# Nanobody variants against a Nocardia seriolae NfeD-like protein

The target is an NfeD-like C-terminal domain-containing protein from Nocardia seriolae, possibly a single domain of it. Its binding site spans β-strands and adjoining loops.

Target sequence: MAADVIGKYARVTAAITPGHLGEVVIEVRFGTERFLARAADGESTIPKHAQVLVTDSLGGRTVEVVLVK

Starting nanobody (VHH, 119 residues): QLQLVESGGGLVQPGGSLRLSCEASGFTISNNITYWYRQAPGKQRELVAFIMDEDNIIYADSVKGRFTISRDNAKNTVYLQMNSLRPEDTAIYYCVTIRISDEGTSPYWGKGTPVTVSS

A model of the two together, with the target as the first chain:
């Protein structure tokens, strides 16, 4: 189930900062679900409302994301 | 059959260079997102480099200035040029491609190519 989110776009609902998990919402099979999120590059700050792409699932409803234009 | 095949790994001394290749079969790599992850024993896998298009290329902080991701659409291949290699770069390097279609997105992982940086 968690691996099913890799490659989906997500919307940031709590800012992601280096060393601190944020939160994203991802559209999944029966609606939307919230995931903890960190920046995949290890350094980016990603603000609330940004659109990101999910690059990995870390388990525990935690994903890695990259900010895309 | 959709496949990704990584190649170009090996043993290299610190300061050396390697070029990894990720060749796609069964789909066109230029229409898709490609990135490299790496995983060393006992560590979590980590992003190395990401390419979606020329405006969306991302590197992990630990490799910036040393590694370059590029794409050759004629050869259906994504490359990772790794320069100034350090022992910390020792890992299995995986190519990941996210295939985008009318039915959604699907990630494909290669089997990995090992890189060892050691004197």
């Amino acid at each position: 189930m968690a691996a099913d989110v890799i490659g989906k776009y997500a919307r940031v609902t709590a800012a992601i900062t280096p060393g601190h998990l944020g939160e994203v919402v991802i559209e999944v099979r029966f609606g939307t679900e919230r995931f903890l999120a960190r920046a995949a590059d290890g350094e980016s700050t990603i603000p609330k409302h940004a659109q990101v792409l999910v690059t990995d699932s870390l388990g525990g409803r935690t994903v890695e994301v990259v900010l895309v234009k | 059959q959709l496949q990704l095949v990584e190649s170009g790994g090996g043993l290299v001394q610190p300061g050396g260079s390697l070029r990894l290749s990720c060749e796609a079969s069964g789909f066109t790599i230029s229409n898709n997102i490609t990135y490299w992850y790496r995983q060393a024993p006992g560590k979590q896998r980590e992003l190395v480099a990401f390419i979606m298009d020329e405006d969306n290329i991302i590197y992990a902080d630990s490799v910036k200035g040393r590694f370059t991701i590029s794409r050759d659409n004629a050869k259906n291949t994504v490359y990772l040029q790794m320069n100034s290699l350090r022992p910390e770069d020792t890992a299995i390097y995986y190519c990941v491609t996210i295939r985008i279609s009318d039915e959604g997105t699907s990630p494909y992982w290669g089997k990995g190519t090992p890189v060892t940086v050691s004197s």

The target site combines hydrophobic residues, including Ile6, Leu53, Val66 and Val68, with polar Thr55 and acidic Asp41, Glu43, Asp56 and Glu64. All structures and binding effects here are computed, not measured. Numbering is sequential along each chain and follows no antibody scheme. Each variant is built on the working design, the best one so far.

## 1. p.Ile98Tyr

Binder Ile98, in CDR3, rests against target Gly7. The p.Ile98Tyr variant's affinity is estimated to be far lower than the working design's. No reliable pose emerges, but a residue lying against glycine is close to the target backbone, where an aromatic ring may not fit. Ile98 stays.

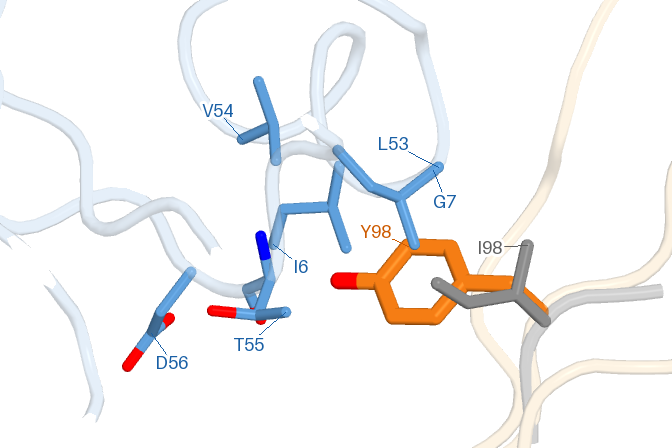
Binder p.Ile98Tyr on the earlier pose near target Ile6 and Gly7, with the old side chain gray, the new one orange and target residues blue. Each close-up shows one of several predicted models, with close polar atoms joined by dashes; the discussion ignores those that don't recur across predictions.

## 2. p.Asn56Val + p.Ile58Phe + p.Pro107Trp

In binder CDR2, Asn56 touches target Val68 and hydrogen-bonds to the Lys69 backbone, while Ile58 meets target Val66. In CDR3, Pro107 lies against target Ile6. The variant shows much poorer predicted binding and is dropped. Its placement is uncertain; added bulk or the loss of the amide could be responsible.

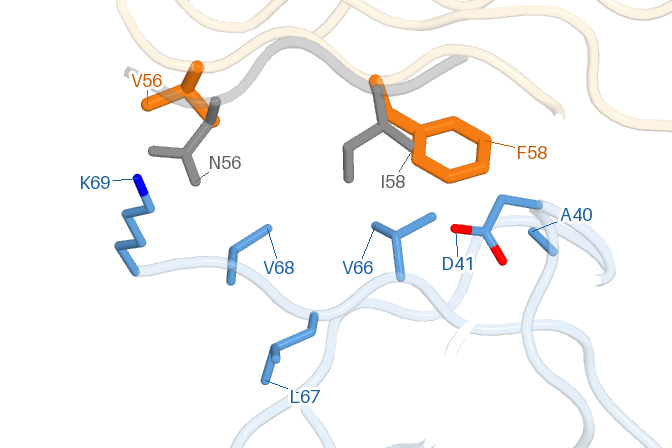
Binder p.Asn56Val + p.Ile58Phe on the earlier pose, near target Val66, Val68 and Lys69.

## 3. p.Ile58Leu

Binder Ile58, which contacts target Val66, changes alone. The predicted outcome against the working design is a loss, so isoleucine remains. The new contacts are unresolved. Leucine has the same size and similar hydrophobicity, which suggests that shape, perhaps branching at the β-carbon, matters here.

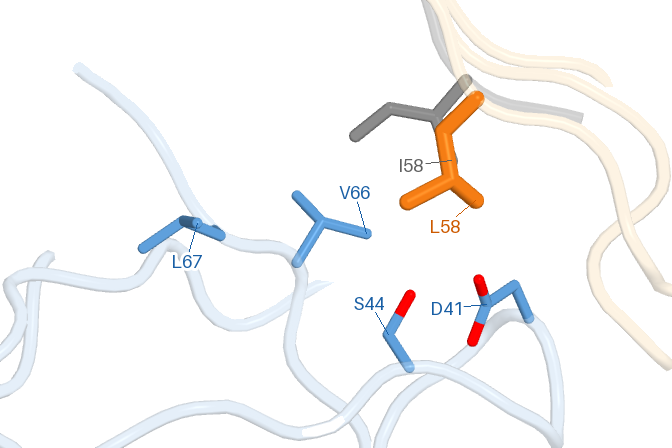
Binder p.Ile58Leu beside target Val66 and Leu67.

## 4. p.Tyr35His + p.Asn56His + p.Ile58Phe

Binder Tyr35, in CDR1, leans on target Thr55 and hydrogen-bonds to its backbone. Binder Asn56 engages target Val68 and Lys69, and binder Ile58 meets target Val66. Together these mutations are predicted to reduce binding sharply, and none is kept. The model finds no dependable pose. Histidine may be too short to reproduce the tyrosine bond, though its effect is not isolated.

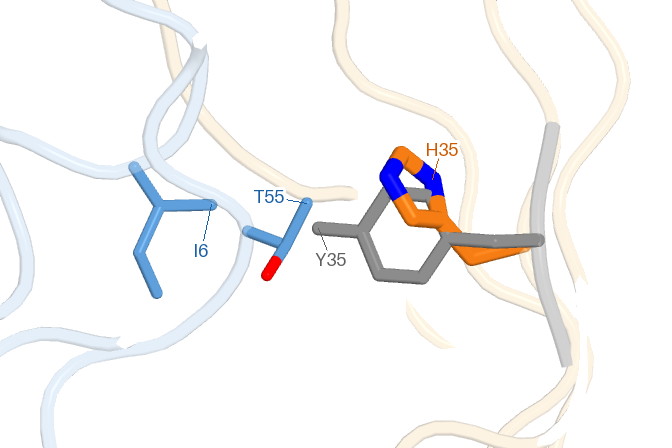
Binder p.Tyr35His on the earlier pose, near target Ile6 and Thr55.

## 5. p.Pro107Trp

Binder Pro107 sits against target Ile6. The p.Pro107Trp mutation merits a look because, even alone, it is predicted to impair binding severely. The complex is poorly defined, but a broad, rigid indole may be hard to accommodate here. The working design is unchanged.

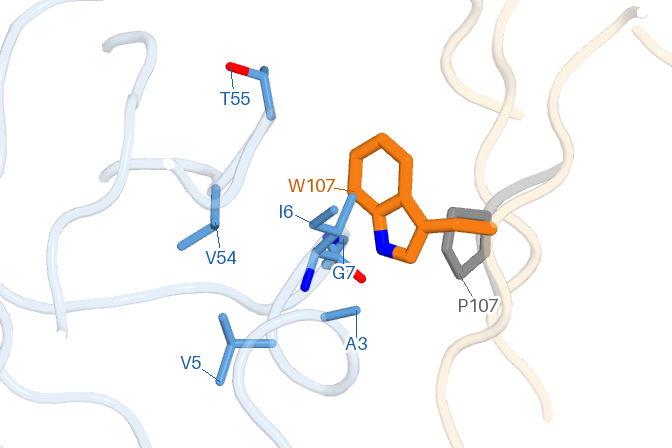
Binder p.Pro107Trp on the earlier pose, near target Ile6 and Thr55.

## 6. p.Asp55Asn

Binder Asp55, in CDR2, only grazes target Lys69. The variant's estimated affinity is far below the working design's, and aspartate stays. No trustworthy pose results, and so faint a contact does not explain the drop. Removing a negative charge near lysine might contribute.

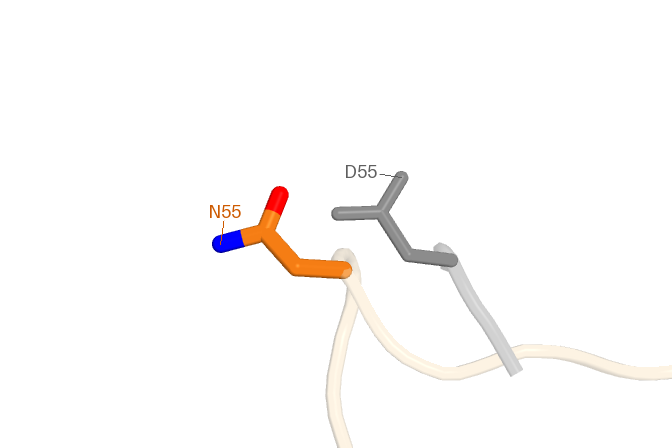
Binder p.Asp55Asn, with no target residue close enough to draw.

## 7. p.Ile33Val + p.Asn56Phe + p.Ile98Gln

Binder Ile33, in CDR1, contacts target Leu53. Binder Asn56 meets target Val68 and Lys69, and binder Ile98 covers target Gly7. The variant shows much weaker modelled binding and is set aside. Its contacts cannot be read reliably. It may suffer from reduced hydrophobic contact at positions 33 and 98, or from losing the Asn56 hydrogen bond.

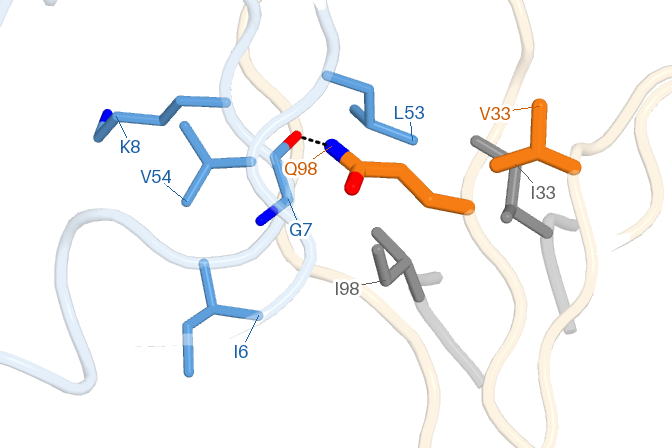
Binder p.Ile33Val + p.Ile98Gln near target Gly7 and Leu53.

## 8. p.Phe50Tyr + p.Met52Leu + p.Asn56Asp

All three positions are in binder CDR2. Phe50 nestles among target Leu53, Thr55, Val66 and Val68. Binder Met52 and Asn56 also touch Val68, with Asn56 bonding to the target Lys69 backbone. Relative to the working design, the computed outcome is a large loss, and the variant is discarded. With no settled pose, plausible causes include a hydroxyl in a largely hydrophobic patch and an aspartate unable to donate a side-chain hydrogen bond.

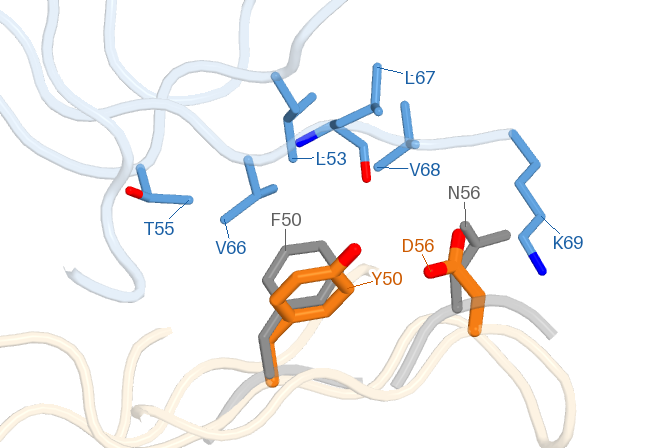
Binder p.Phe50Tyr + p.Asn56Asp on the earlier pose, near target Leu53, Val66, Val68 and Lys69.

## 9. p.Thr105Ser

Binder Thr105, in CDR3, touches target Gly7. Serine is predicted to reduce binding greatly and is not adopted. The model cannot place this variant with confidence. Removing the methyl group may cost a contact or loosen the loop without supplying anything in return.

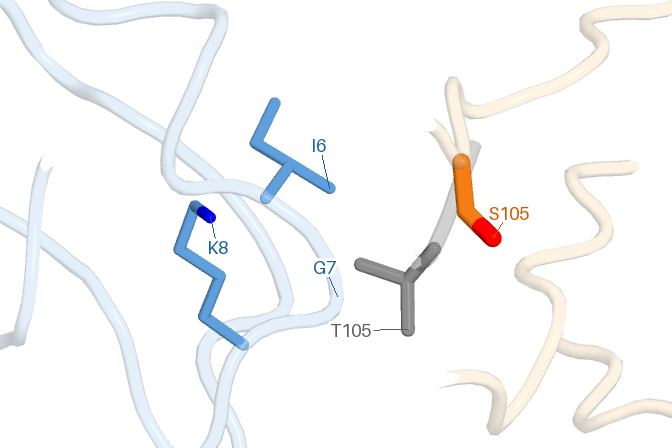
Binder p.Thr105Ser on the earlier pose, near target Ile6, Gly7 and Lys8.

## 10. p.Ile98Asn + p.Thr105Asn + p.Pro107Met

Binder Ile98 and Thr105 both meet target Gly7, and binder Pro107 meets target Ile6. This CDR3 combination is notable for severely impairing predicted binding, and it is not kept. Its pose is uncertain. Making position 98 polar may be costly, but the three effects cannot be separated.

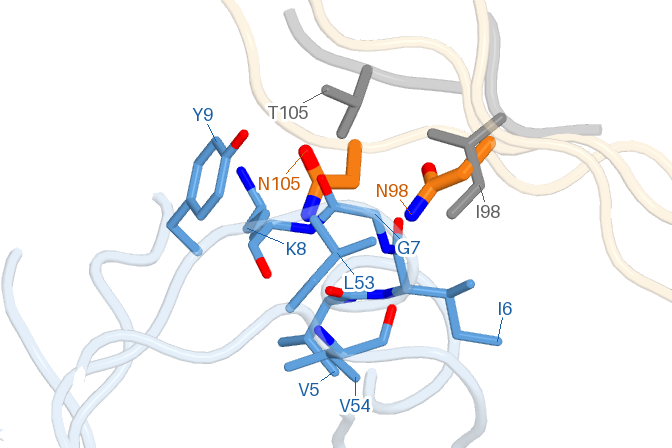
Binder p.Ile98Asn + p.Thr105Asn on the earlier pose, near target Ile6 and Gly7.

## 11. p.Ile98Thr

Binder Ile98, over target Gly7, becomes smaller and more polar while staying β-branched. Affinity is estimated to be much lower than the working design's, so Ile98 remains. No clear pose is available. Taken with the tyrosine result, this suggests a preference for a medium-sized aliphatic side chain, which also fits the combinations containing glutamine and asparagine here.

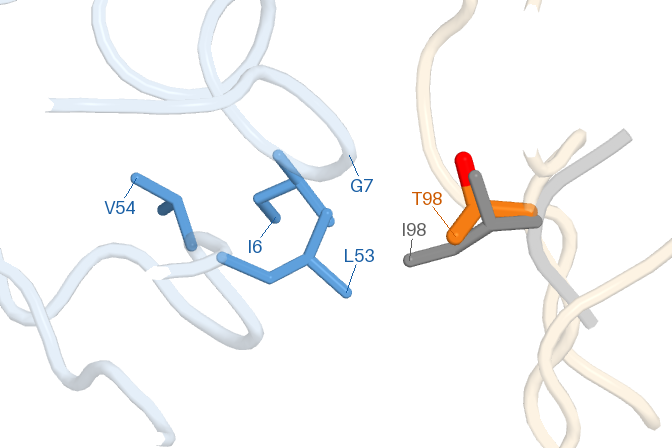
Binder p.Ile98Thr on the earlier pose, near target Ile6, Gly7 and Leu53.

## 12. p.Met52Tyr + p.Asn56Ile + p.Thr105Glu

Binder Met52 and Asn56 share target Val68, with Asn56 also bonding to the target Lys69 backbone. Binder Thr105 touches target Gly7. The variant shows far poorer predicted binding and is dropped. Its geometry is unresolved, leaving the new ring, the missing amide and the added charge as possible causes.

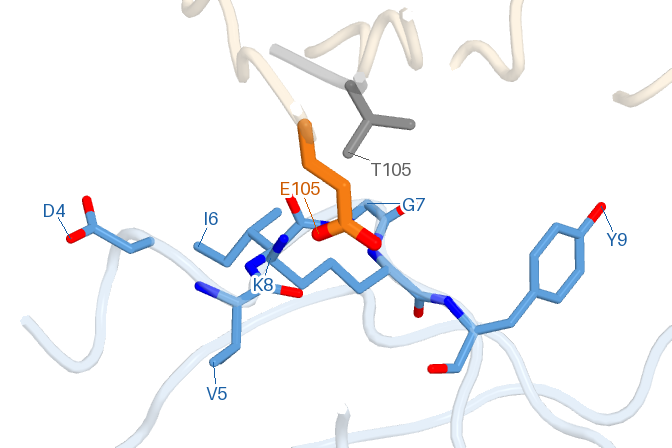
Binder p.Thr105Glu on the earlier pose, near target Asp4, Gly7 and Lys8.

## 13. p.Ile58Thr + p.Thr105Asn + p.Pro107Gln

Binder Ile58, Thr105 and Pro107 rest against target Val66, Gly7 and Ile6, respectively. The predicted outcome against the working design is a gain, and all three mutations are carried forward.

Binder Thr58 keeps the Val66 contact and adds a hydrogen bond to the target Leu67 backbone. Binder Asn105 trades the Gly7 contact for a bond to the target Ile6 backbone. Binder Gln107 still touches Ile6 and also bonds to the target Thr55 backbone. In the framework, Ala60 gains contact with target Asp41.

Pairing polar side chains with exposed target backbone probably helps, and threonine preserves the β-branch that leucine lacks at position 58. No single mutation can take the credit. Asn105 also appears in variant 10, so its presence alone does not ensure a gain.

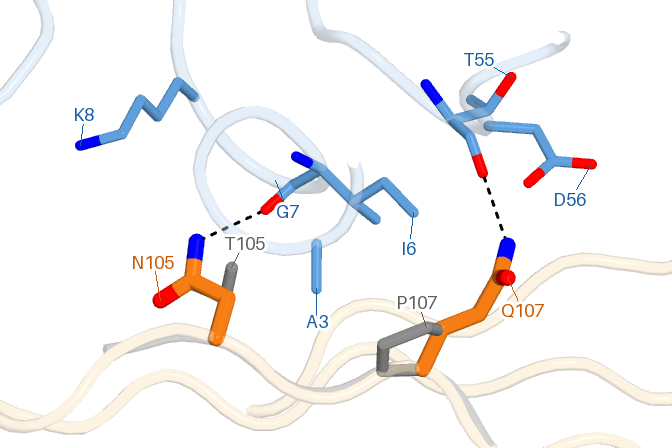
Binder p.Thr105Asn + p.Pro107Gln near target Ile6, Gly7 and Thr55, with the old binder laid onto the new pose.

## 14. p.Gln107Arg

Binder Gln107 contacts target Ile6 and hydrogen-bonds to the Thr55 backbone. Arginine is predicted to improve binding, and this variant becomes the working design.

Arg107 retains both interactions and also lies against target Asp56, forming a salt bridge. A flexible, positively charged side chain likely suits this acidic neighbor, and its length suggests that size alone is not the trouble with tryptophan.

The framework contacts shift too. Binder Leu47 gains target Val66, while binder Tyr37 loses its hydrogen bonds to target Thr55 and Glu64. Binder Glu46 leaves target Asp41 and, along with binder Asp61, comes near the like-charged target Glu43. The gains apparently outweigh these costs.

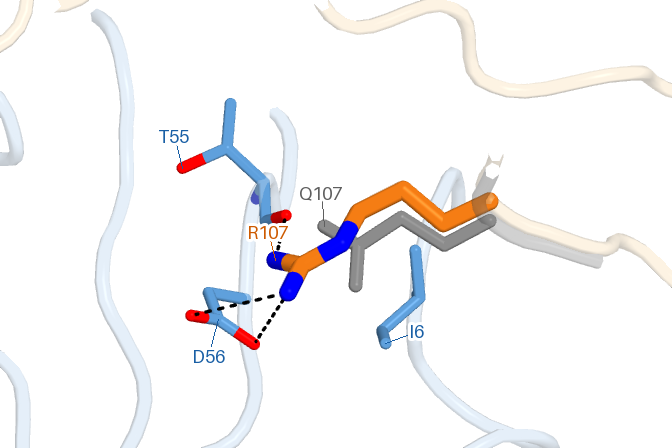
Binder p.Gln107Arg with target Ile6, Thr55 and Asp56.

## 15. p.Met52Ile

In the working design, binder Met52 touches both target Tyr9 and Val68. The p.Met52Ile mutation is instructive because it impairs predicted binding despite staying hydrophobic. Methionine is retained.

Ile52 keeps Tyr9 but loses Val68, suggesting that the longer, unbranched methionine is better at spanning the two. Elsewhere, binder Leu47 loses target Val66, binder Glu46 regains target Asp41, and binder Asp61 moves away from target Glu43.

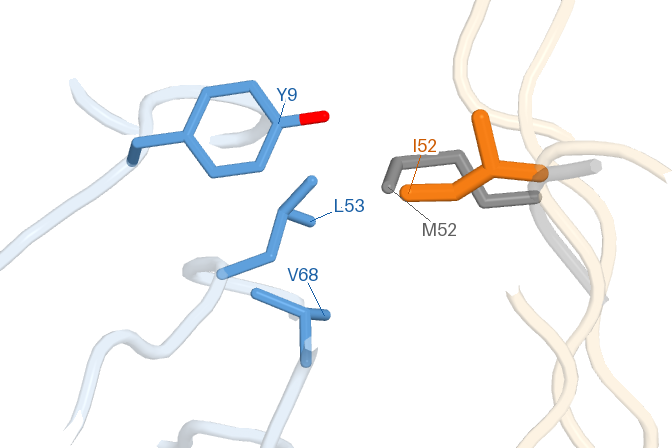
Binder p.Met52Ile with target Tyr9, Leu53 and Val68.

## 16. p.Ile33Met + p.Tyr35Asn + p.Met52Gly

Binder Ile33 contacts target Leu53, binder Tyr35 touches and hydrogen-bonds to target Thr55, and binder Met52 spans target Tyr9 and Val68. The variant's estimated affinity is far lower than the working design's, and it is not kept. No convincing pose emerges. Removing both the tyrosine ring and the methionine side chain probably strips away substantial contact surface.

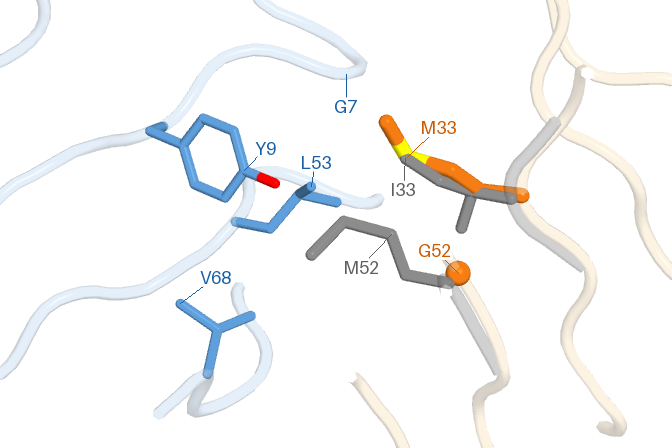
Binder p.Ile33Met + p.Met52Gly near target Tyr9, Leu53 and Val68.

## The resulting design and what the target favors

Variant 14 ranks best overall. It differs from the start by p.Ile58Thr + p.Thr105Asn + p.Pro107Arg and is predicted to bind far better, with moderate confidence in the modelled interface.

Final sequence: QLQLVESGGGLVQPGGSLRLSCEASGFTISNNITYWYRQAPGKQRELVAFIMDEDNITYADSVKGRFTISRDNAKNTVYLQMNSLRPEDTAIYYCVTIRISDEGNSRYWGKGTPVTVSS

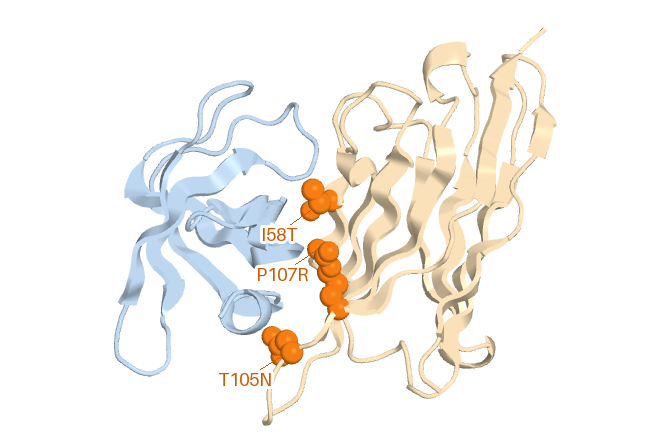
The whole final complex, with the target pale blue, the binder pale orange and side chains that differ from the start as orange spheres.

The predictions favor a hydrophobic center surrounded by hydrogen bonds to the target backbone. Binder Phe50 and Ile33 cover the patch around target Leu53, with framework Leu47 reaching target Ala40 and Val66, although none is tested alone. Single mutations support a long, flexible hydrophobic residue at binder position 52 and an aliphatic isoleucine at 98.

Around that center, the favored design bonds to the target backbone through binder Tyr35, Asn56, Thr58, Asn105 and Arg107. This points to a β-branched residue at 58, an amide at 105 and a long cation at 107, with the first two supported only in combination. Binder Arg107 and framework Arg45 pair with target Asp56, and Arg45 also pairs with target Glu64.

On the binder, the predictions argue against tyrosine or threonine at 98, tryptophan at 107, and the seemingly conservative p.Met52Ile, p.Asp55Asn, p.Ile58Leu and p.Thr105Ser. Every variant replacing Tyr35 or Asn56 also ranks far lower, though always alongside other mutations, so both are best kept until tested separately.